The starting design is a 73-residue minibinder that lays its second helix across the target, a STAS/SEC14 domain-containing protein from Cytophagales. That helix presents a largely aromatic face to the target's helices, strands and loops, while the first helix adds a few contacts.

Target: MPNVLAYSRVYFENASGSVAEHPEGFAVLSWHKGPRHLNDFKAVLNHLDRLLRLRNWSKLLADQQLMTPFTPEETAWVMQDWLPRAVGEGPYRYAAVILPLDVFARLASQSVLSESQKKFVAYQHCATEAEAVQWLRQLG

Starting design: SEEELRRRLRELKRDMERELRDRQRELERVERMAERGEASPDEIRRKFALIFFYMFFMMNYYAYKIYEVEKKL

A model of the two together, with the target as the first chain:
């Protein structure tokens, strides 16, 4: 089983995380362990947006296995500023997200979508890199 | 205290459920737009992506906050 980051070229990195390019045409976001400064958090996501636009890529693999919880300030900024730019004005559409097994099981049991909504799903919670890559490959 | 932690846990779950209901109503609205042909397929996909990503960030925020409280109990 190949390591996703081993096949990826780092585009940007700081204390909070890294953004890399995968040869199959998706971005790889890896969050580092520990607390984050808000400006580092914003920089990681802003560089992700720039990479996706530069390559006209719609797909993201996000490794959140070591990630500390989102703060209220991080969440507010993402929803009010970043997502409207990356999705509303840019090409970002899909994320495969790798979570710790205990978090994944809890979130999976709470997610119920109609058949109609399943056709438009933008993200998938995954336990492994293999699952995440497989899901991204199956998208149109 | 344990009582305060359990109160906090109930508050987090209630807030999360409220946010999920709001996002579900938004998904239903976009579904109706698509059924009525009120926007292009690309525009519909963009609208769905925004709502799903809002749900993702909210769910991840609450999941981690709930986990943090639960492990202290």
């Amino acid at each position: 089983m190949p390591n996703v980051l081993a096949y990826s070229r780092v585009y940007f990195e700081n204390a909070s995380g890294s953004v890399a390019e995968h040869p199959e045409g998706f971005a790889v976001l890896s969050w580092h362990k520990g607390p984050r400064h808000l400006n580092d958090f914003k920089a990681v996501l802003n560089h992700l947006d720039r990479l996706l636009r530069l390559r006209n890529w719609s797909k993201l693999l996000a490794d959140q296995q070591l990630m500390t919880p989102f703060t209220p300030e991080e969440t507010a900024w993402v929803m009010q500023d970043w997502l409207p730019r990356a999705v509303g004005e840019g090409p970002y559409r899909y994320a495969a997200v790798i979570l710790p097994l205990d978090v994944f099981a809890r979130l999976a049991s709470q997610s119920v979508l109609s058949e109609s909504q399943k056709k438009f799903v933008a993200y998938q919670h995954c336990a492994t890199e293999a699952e995440a890559v497989q899901w991204l490959r199956q998208l149109g | 205290s344990e009582e305060e932690l359990r109160r906090r846990l109930r508050e987090l779950k209630r807030d999360m459920e409220r946010e999920l209901r709001d996002r579900q109503r938004e998904l239903e609205r976009v579904e109706r737009m698509a059924e009525r042909g009120e926007a292009s397929p690309d525009e519909i996909r963009r609208k769905f992506a925004l709502i799903f990503f809002y749900m993702f960030f909210m769910m991840n925020y609450y999941a981690y906050k709930i986990y943090e409280v639960e492990k202290k109990l």

All structures and binding effects here are computed, not measured. Each step alters the baseline, the best design so far. Residues belong to the binder unless introduced as the target's.

## Step 1

Phe53Tyr alters a ring nestled among target Leu83, Val87, Tyr92 to Ala95 and Ala122. Tyr64Phe removes a hydroxyl bonded to the backbone of target Gln64. Should we expect a boost in binding?

Result: No, a large decline is predicted. Tyr53 hydrogen-bonds to target Tyr92 and nearby backbone, while Phe64 trades its bond for packing. Burying a hydroxyl at 53 may cost more than its bonds repay, though either substitution could be responsible.

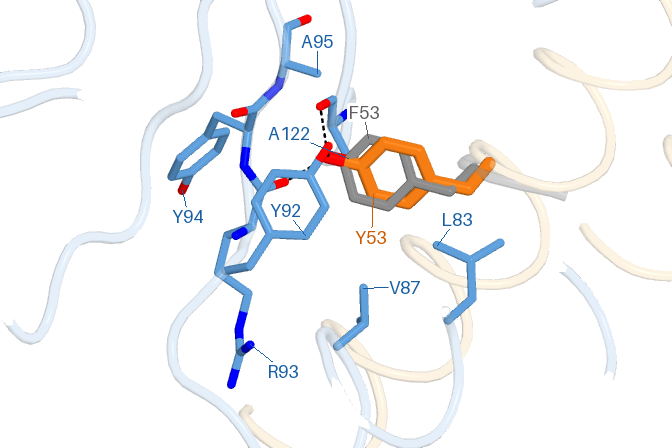
Phe53Tyr (old side chain gray, new orange) among target residues (blue) including Leu83, Tyr92 and Ala122. Only one of the repeated predictions is pictured each time, with dashes for its possible hydrogen bonds; the text counts only contacts that most of the models share.

## Step 2

Tyr54Lys replaces a ring contacting target Met79 and Leu83, and Tyr67Met replaces one grazing target Asp102 and Arg106. Is there any binding penalty?

Result: None; the prediction is a bonus, and both substitutions enter the baseline. Lys54 retains only packing against target Met79, while Met67 settles against target Asp102, Val103 and Arg106. Flexible methionine may fit that helix better than a rigid ring.

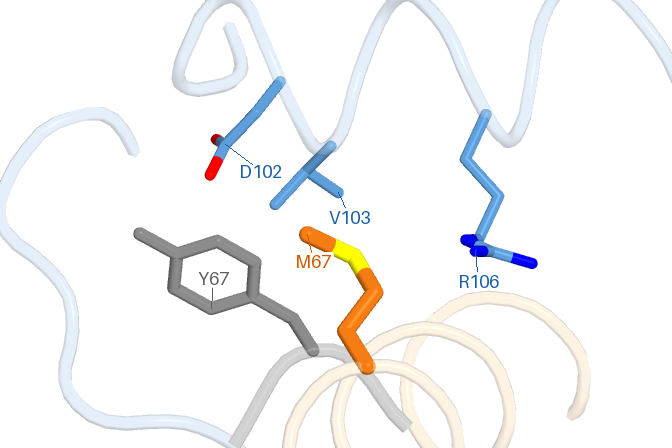
Tyr67Met beside target Asp102, Val103 and Arg106.

## Step 3

Asp42Ala changes a residue with no steady partner, and Arg46Ser shortens one lying against target Val87, Gly88 and Arg93. Briefly, what happens to binding?

Result: Essentially nothing is predicted, so the baseline stays. Ser46 hydrogen-bonds to the backbone of target Val87, perhaps offsetting the lost packing.

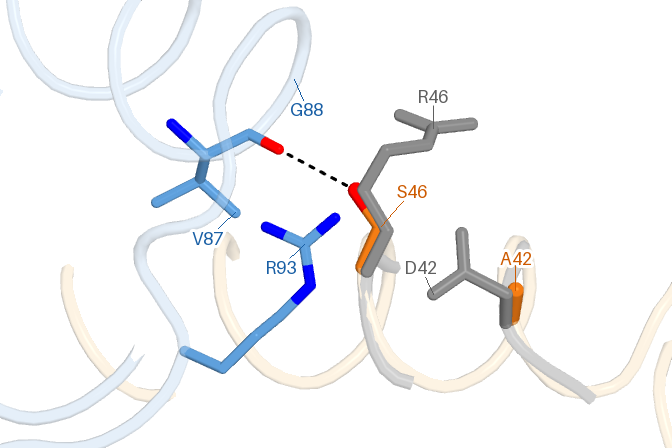
Arg46Ser and Asp42Ala with target Val87, Gly88 and Arg93.

## Step 4

Phe48Ser removes a ring from target Phe120, and Tyr64Met removes one from target Pro69 and Val103. Gln24His and Ile66Thr alter marginal contacts. Does this damage binding?

Result: It doesn't; modelled binding is stable, and the baseline is kept. Ser48 and Met64 hold the same partners, and His24 bonds to the backbone of target Val112. Neither ring appears essential.

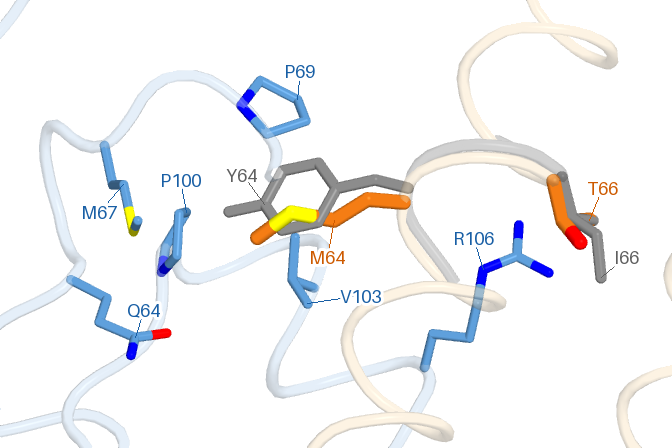
Tyr64Met and Ile66Thr with target Pro69, Val103 and Arg106.

## Step 5

Arg45 hydrogen-bonds to target Tyr94, Arg46 lies against target Arg93, Met59 meets target Leu107 and Gln110, and Tyr61 covers target Pro72. With Arg45Met, Arg46Asp, Met59Asn and Tyr61Ser, does the binder become less sticky?

Result: Yes, it is predicted to be less sticky. Asp46 gains a salt bridge to target Arg93, but those contacts with target Tyr94, Gln110 and Pro72 disappear. The scattered losses plausibly outweigh one favorable charge pair.

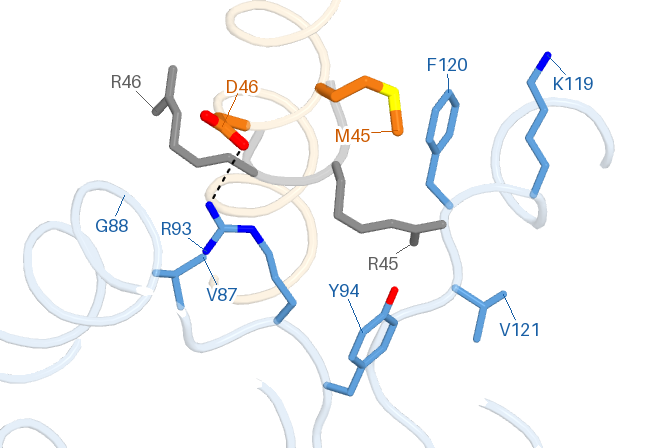
Arg45Met and Arg46Asp near target Arg93, Tyr94 and Phe120.

## Step 6

Arg45Leu changes the partner of target Tyr94, Leu50Met alters packing against target Leu83 and Val87, and Phe53Tyr adds a hydroxyl in the adjoining pocket. Is a boost likely?

Result: No, expect a decline. Met50 keeps its partners and adds target Pro84, but Leu45 cannot hydrogen-bond as arginine did. Tyr53 again forms several bonds in a losing design, suggesting that the pocket prefers a nonpolar occupant.

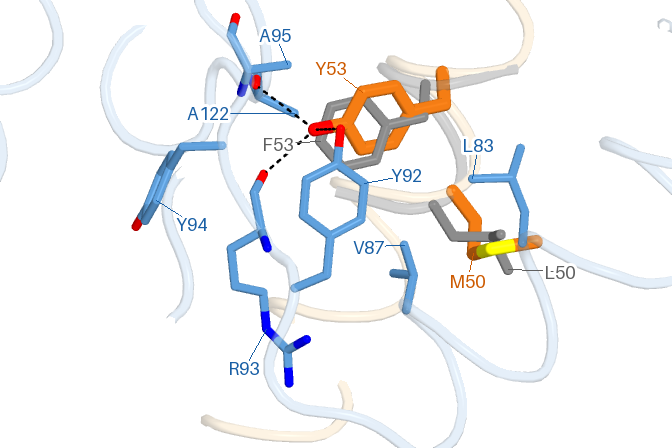
Phe53Tyr and Leu50Met with target Leu83, Val87 and Tyr92.

## Step 7

Phe48Ala trims a ring resting on target Phe120, and Asn60Gln lengthens a residue just reaching target Gln64. Ala39Gly and Lys72Leu involve no stable contacts. Do they carry a penalty?

Result: None is predicted, and no bonus either, so none is adopted. Ala48 still meets target Phe120, and Gln60 hydrogen-bonds to target Gln64. Losses elsewhere, including Phe57's contact with target Leu83, may cancel any gain.

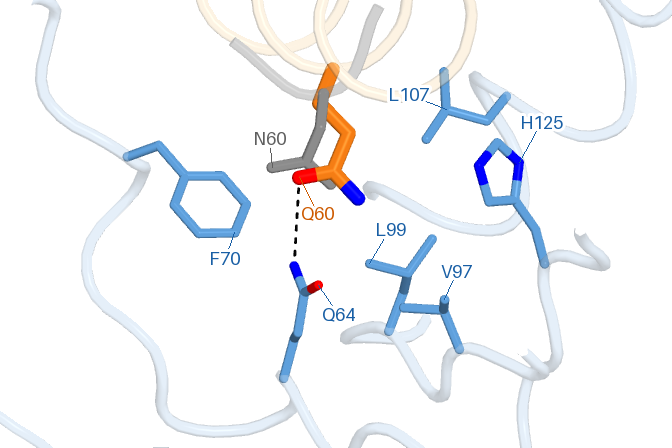
Asn60Gln near target Gln64, Phe70 and Leu99.

## Step 8

Ile44Thr, Ala49Gly and Tyr61Leu alter residues touching target Phe120, Arg93 and Pro72, respectively. In short, how does binding respond?

Result: There is no clear computed effect, and the baseline stands. Thr44 and Leu61 keep their partners, which may explain the tolerance. Gly49 loses its packing, while Arg46 gains hydrogen bonds to the target's backbone.

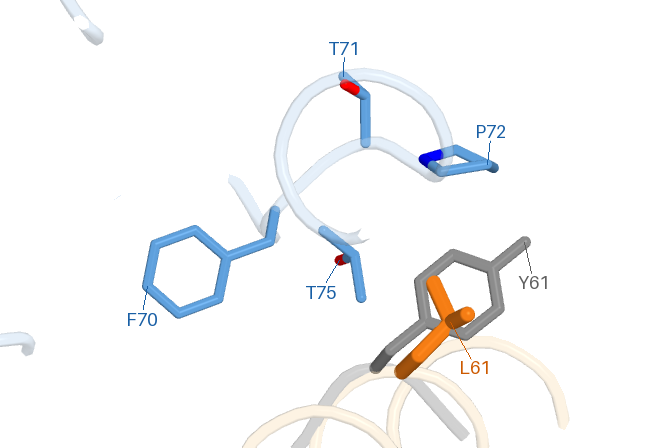
Tyr61Leu beside target Pro72 and Thr75.

## Step 9

Phe53Val shrinks the ring in the pocket by target Tyr92, and Phe56Asn replaces the ring on target Val97, Tyr123 and His125. Is binding harmed?

Result: It is; predicted binding suffers greatly. Val53 reaches only target Leu83, and Asn56 only target Tyr123. Leaving two neighboring surfaces poorly covered is the likely cause.

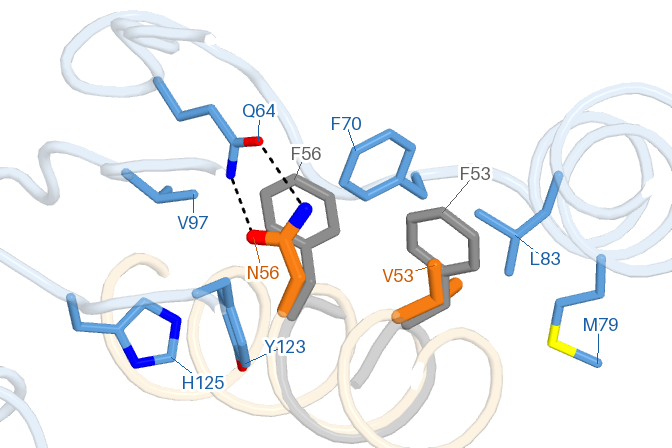
Phe53Val and Phe56Asn, with the old binder laid onto the new pose, near target Leu83, Val97 and Tyr123.

## Step 10

Ala49Trp enlarges a residue against target Arg93, while Phe53Val and Phe56Leu shrink the rings by target Tyr92 and Tyr123. Met67Tyr replaces the side chain on target Val103. Does the binder lose its grip?

Result: Yes, it is predicted to be far less sticky. No reliable bound arrangement emerges, so contacts cannot explain the outcome. Crowding at 49 and an underfilled pocket at 53 are possibilities.

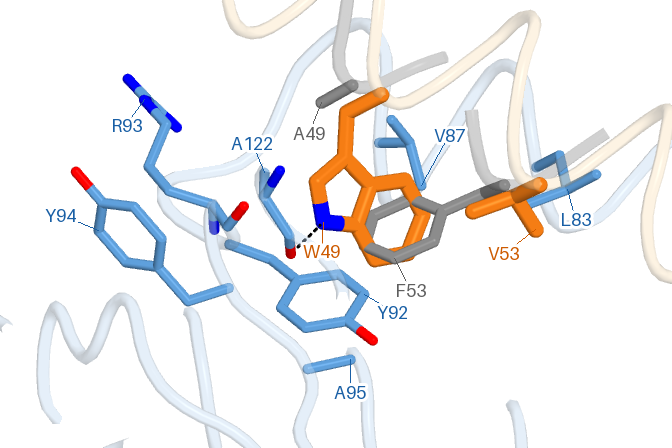
Phe53Val and Ala49Trp with target Leu83, Tyr92 and Arg93.

## Step 11

Phe52Leu replaces a ring spanning target Leu113 and Phe120 to Tyr123, and Asn60Gln extends a residue skimming target Gln64. Lys13Arg and Asp42Glu change residues without steady partners. Should we expect stronger binding?

Result: Yes, a boost is predicted, and all four join the baseline. Glu42 forms a salt bridge with target Arg93, Gln60 bonds to target Gln64 and touches target Leu99, and Leu52 keeps target Leu113, Phe120 and Ala122. Longer reach at 42 and 60 may help, although Gln60 also appears in the neutral step 7.

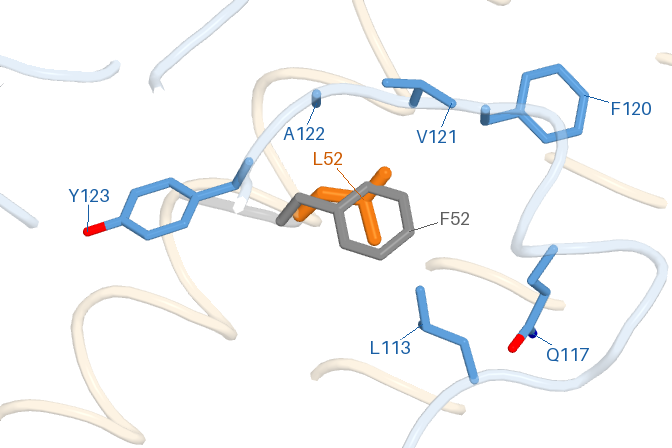
Phe52Leu among target Leu113, Phe120 and Ala122.

## Step 12

Tyr64Trp enlarges the ring on target Pro69 and Val103, and Glu70Trp replaces an acid paired with target Arg106. Is there a cost to binding?

Result: Yes, a penalty is computed. Trp64 adds target Pro100, but Trp70 only brushes target Arg106. The extra packing probably fails to repay the lost salt bridge.

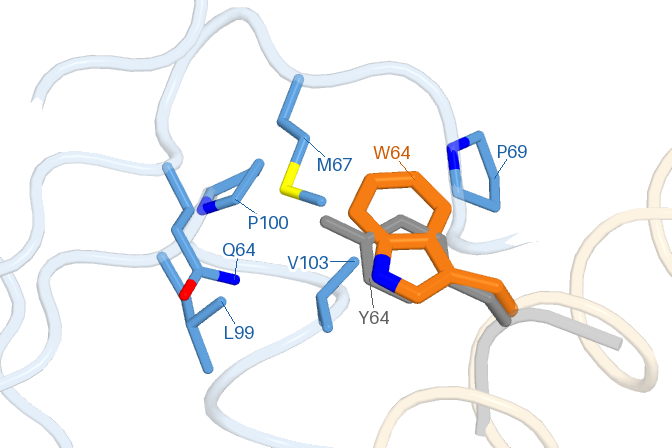
Tyr64Trp beside target Pro69, Pro100 and Val103.

## Step 13

Gln24Tyr replaces a hydrogen-bond partner of target Gln117, and Phe53Leu changes the pocket's occupant. Lys54Arg and Met58Leu alter residues on target Met79. What is the net effect?

Result: Little or none is predicted, and the baseline remains. Leu53 still touches target Leu83, Tyr92 and Ala122, apparently filling the pocket better than valine. Arg54 bonds to the backbone of target Met79, possibly making up for lost packing.

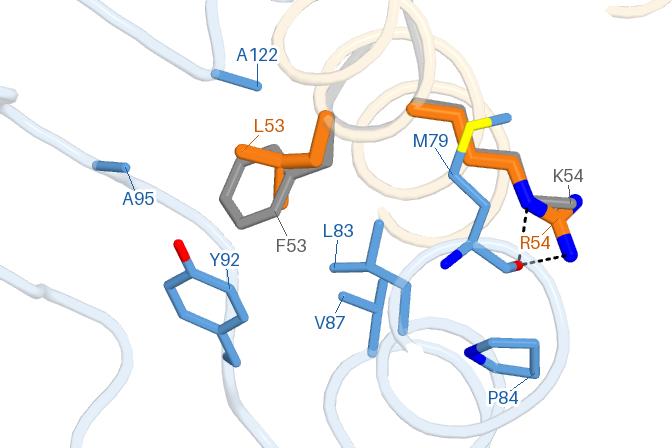
Phe53Leu and Lys54Arg with target Met79, Leu83 and Tyr92.

## Step 14

Phe56Arg puts a charge where a ring meets target Val112, Leu113, Tyr123 and His125. Phe48Ala trims the contact with target Phe120, and Met58Ile alters that with target Thr75 and Met79. Does binding suffer?

Result: It doesn't; predicted binding improves, and this becomes the baseline. Arg56 lies along target Val97, Tyr123 and His125, hydrogen-bonding to the histidine. Ala48 and Ile58 retain target Phe120 and Met79, respectively. Arginine's long stem and polar tip may suit this partly polar strand surface, though its contribution is not isolated.

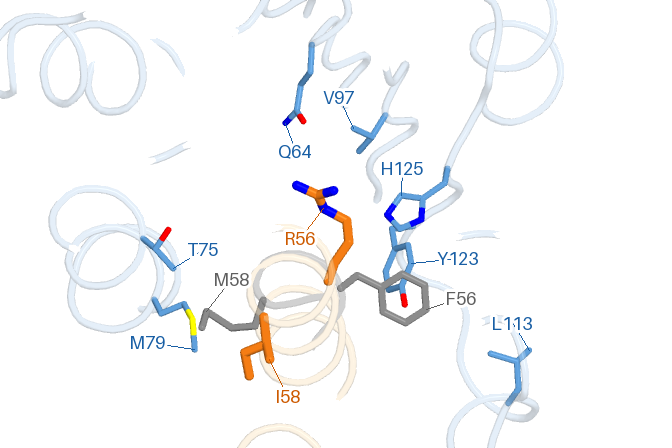
Phe56Arg and Met58Ile with target Met79, Tyr123 and His125.

## Step 15

Leu52 rests on target Phe120, Ala122 and Tyr123, and Met67 on target Asp102, Val103 and Arg106. Do Leu52Trp and Met67Trp make the binder less sticky?

Result: Yes, much less sticky in the prediction. Trp52 gains contacts, including a bond to the backbone of target Phe120, but Trp67 keeps only target Arg106. Leu27 also loses packing, suggesting that the bulky rings disturb how the binder sits.

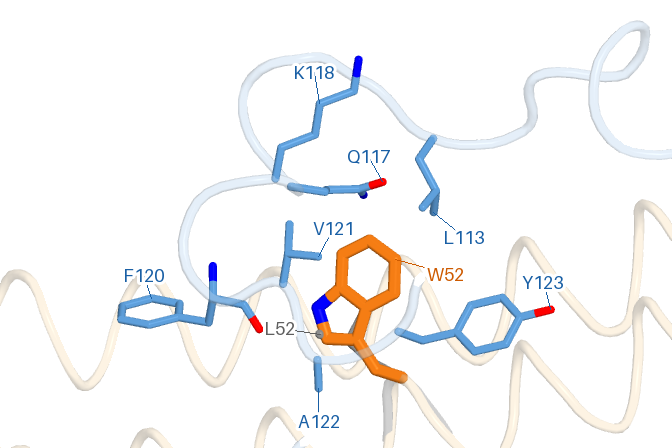
Leu52Trp among target Leu113, Phe120 and Tyr123.

## Step 16

Gln24Glu and Arg56Phe replace hydrogen-bond partners of target Ser114 and His125, respectively. Lys54Met alters the contact with target Met79, and Tyr61Val that with target Pro72 and Thr75. Should binding get a boost?

Result: No, a decline is expected. Glu24 and Met54 keep their partners, but Phe56 packs without the hydrogen bond, and Val61 scarcely reaches target Thr75. Either loss could account for the drop.

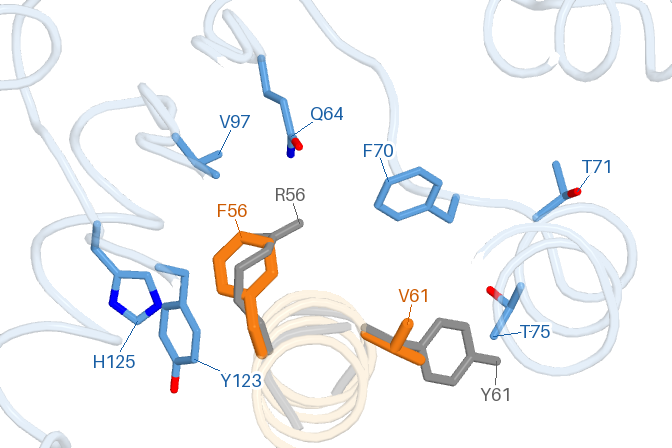
Arg56Phe and Tyr61Val with target Thr75, Tyr123 and His125.

## Step 17

Ala49Gly removes a methyl group from target Arg93, and Phe53Pro replaces the ring between target Leu83, Tyr92 and Ala122. Does binding pay a penalty?

Result: Yes, a large one is predicted. Pro53 touches only target Leu83, and Gly49 merely grazes target Val87. Besides vacating the pocket, the pair probably weakens the helix, since glycine adds flexibility and proline interrupts backbone hydrogen bonding.

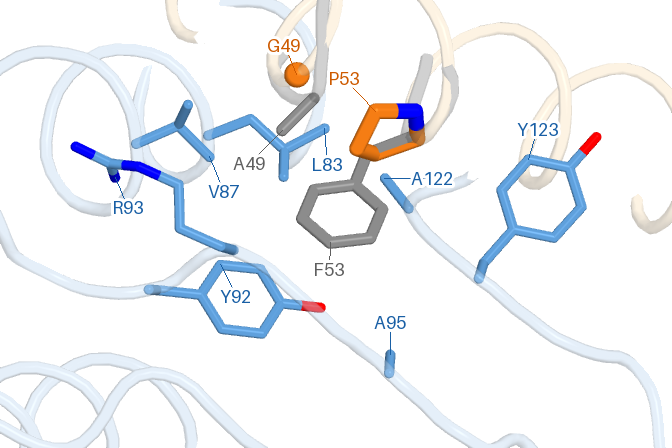
Phe53Pro and Ala49Gly with target Leu83, Val87 and Tyr92.

## Step 18

Arg46Tyr removes a positive charge close to target Arg93, Ala48Pro changes a residue on target Phe120, and Arg56Gln shortens the partner of target Val97 and His125. In brief, what does this do to binding?

Result: It severely impairs modelled binding. Tyr46 retains target Val87 and Gly88, while Gln56 loses target Val97 and the bond to target His125. Pro48 still meets target Phe120, but Ile44 no longer does, perhaps because proline distorts the helix.

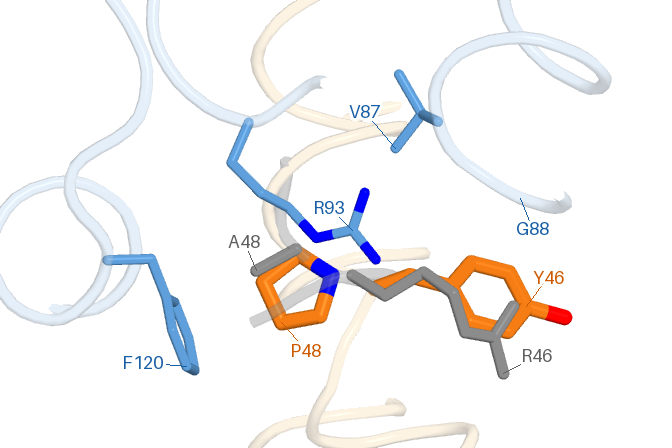
Arg46Tyr and Ala48Pro with target Val87, Arg93 and Phe120.

## What this target wants

The best design is the baseline from step 14, predicted to bind far better than the start. It carries Tyr54Lys and Tyr67Met from step 2; Lys13Arg, Asp42Glu, Phe52Leu and Asn60Gln from step 11; and Phe48Ala, Phe56Arg and Met58Ile from step 14.

Final design: SEEELRRRLRELRRDMERELRDRQRELERVERMAERGEASPEEIRRKAALILFKMRFIMQYYAYKIMEVEKKL

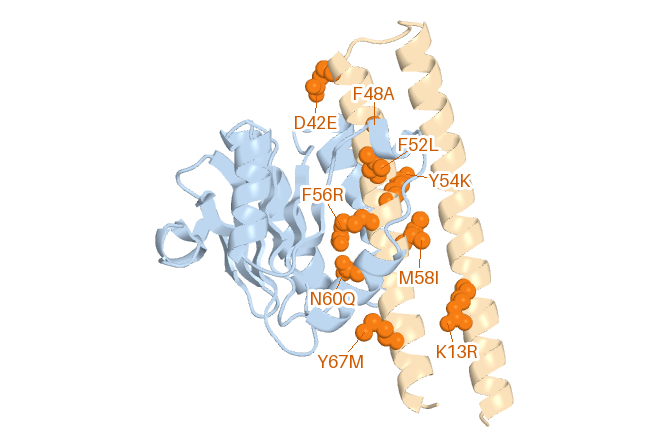
The final complex, with the target pale blue, the binder pale orange and side chains that differ from the start as orange spheres.

Because substitutions always come in groups, preferences at single positions are inferences. The predictions favor a nonpolar center: Phe53 fills the pocket between target Leu83, Val87, Tyr92 and Ala122, flanked by Leu50 and Phe57. Leucine is the only replacement at 53 seen without a decline. Medium-sized nonpolar side chains suit 52, where leucine meets target Phe120, and 67, where methionine meets target Val103.

Around these, the predictions favor long polar side chains: Arg56 for target His125, Gln60 for target Gln64, and Glu42 and Glu70 for target Arg93 and Arg106, respectively. Position 48 can be small, and 61 and 64 tolerate nonaromatic residues that preserve their packing.

The predictions disfavor tyrosine or short side chains at 53, shortening 56, proline within the binding helix, and added tryptophans along the interface. Extra contacts alone are no guarantee of better computed binding; the favored designs keep the pocket filled and the helix intact.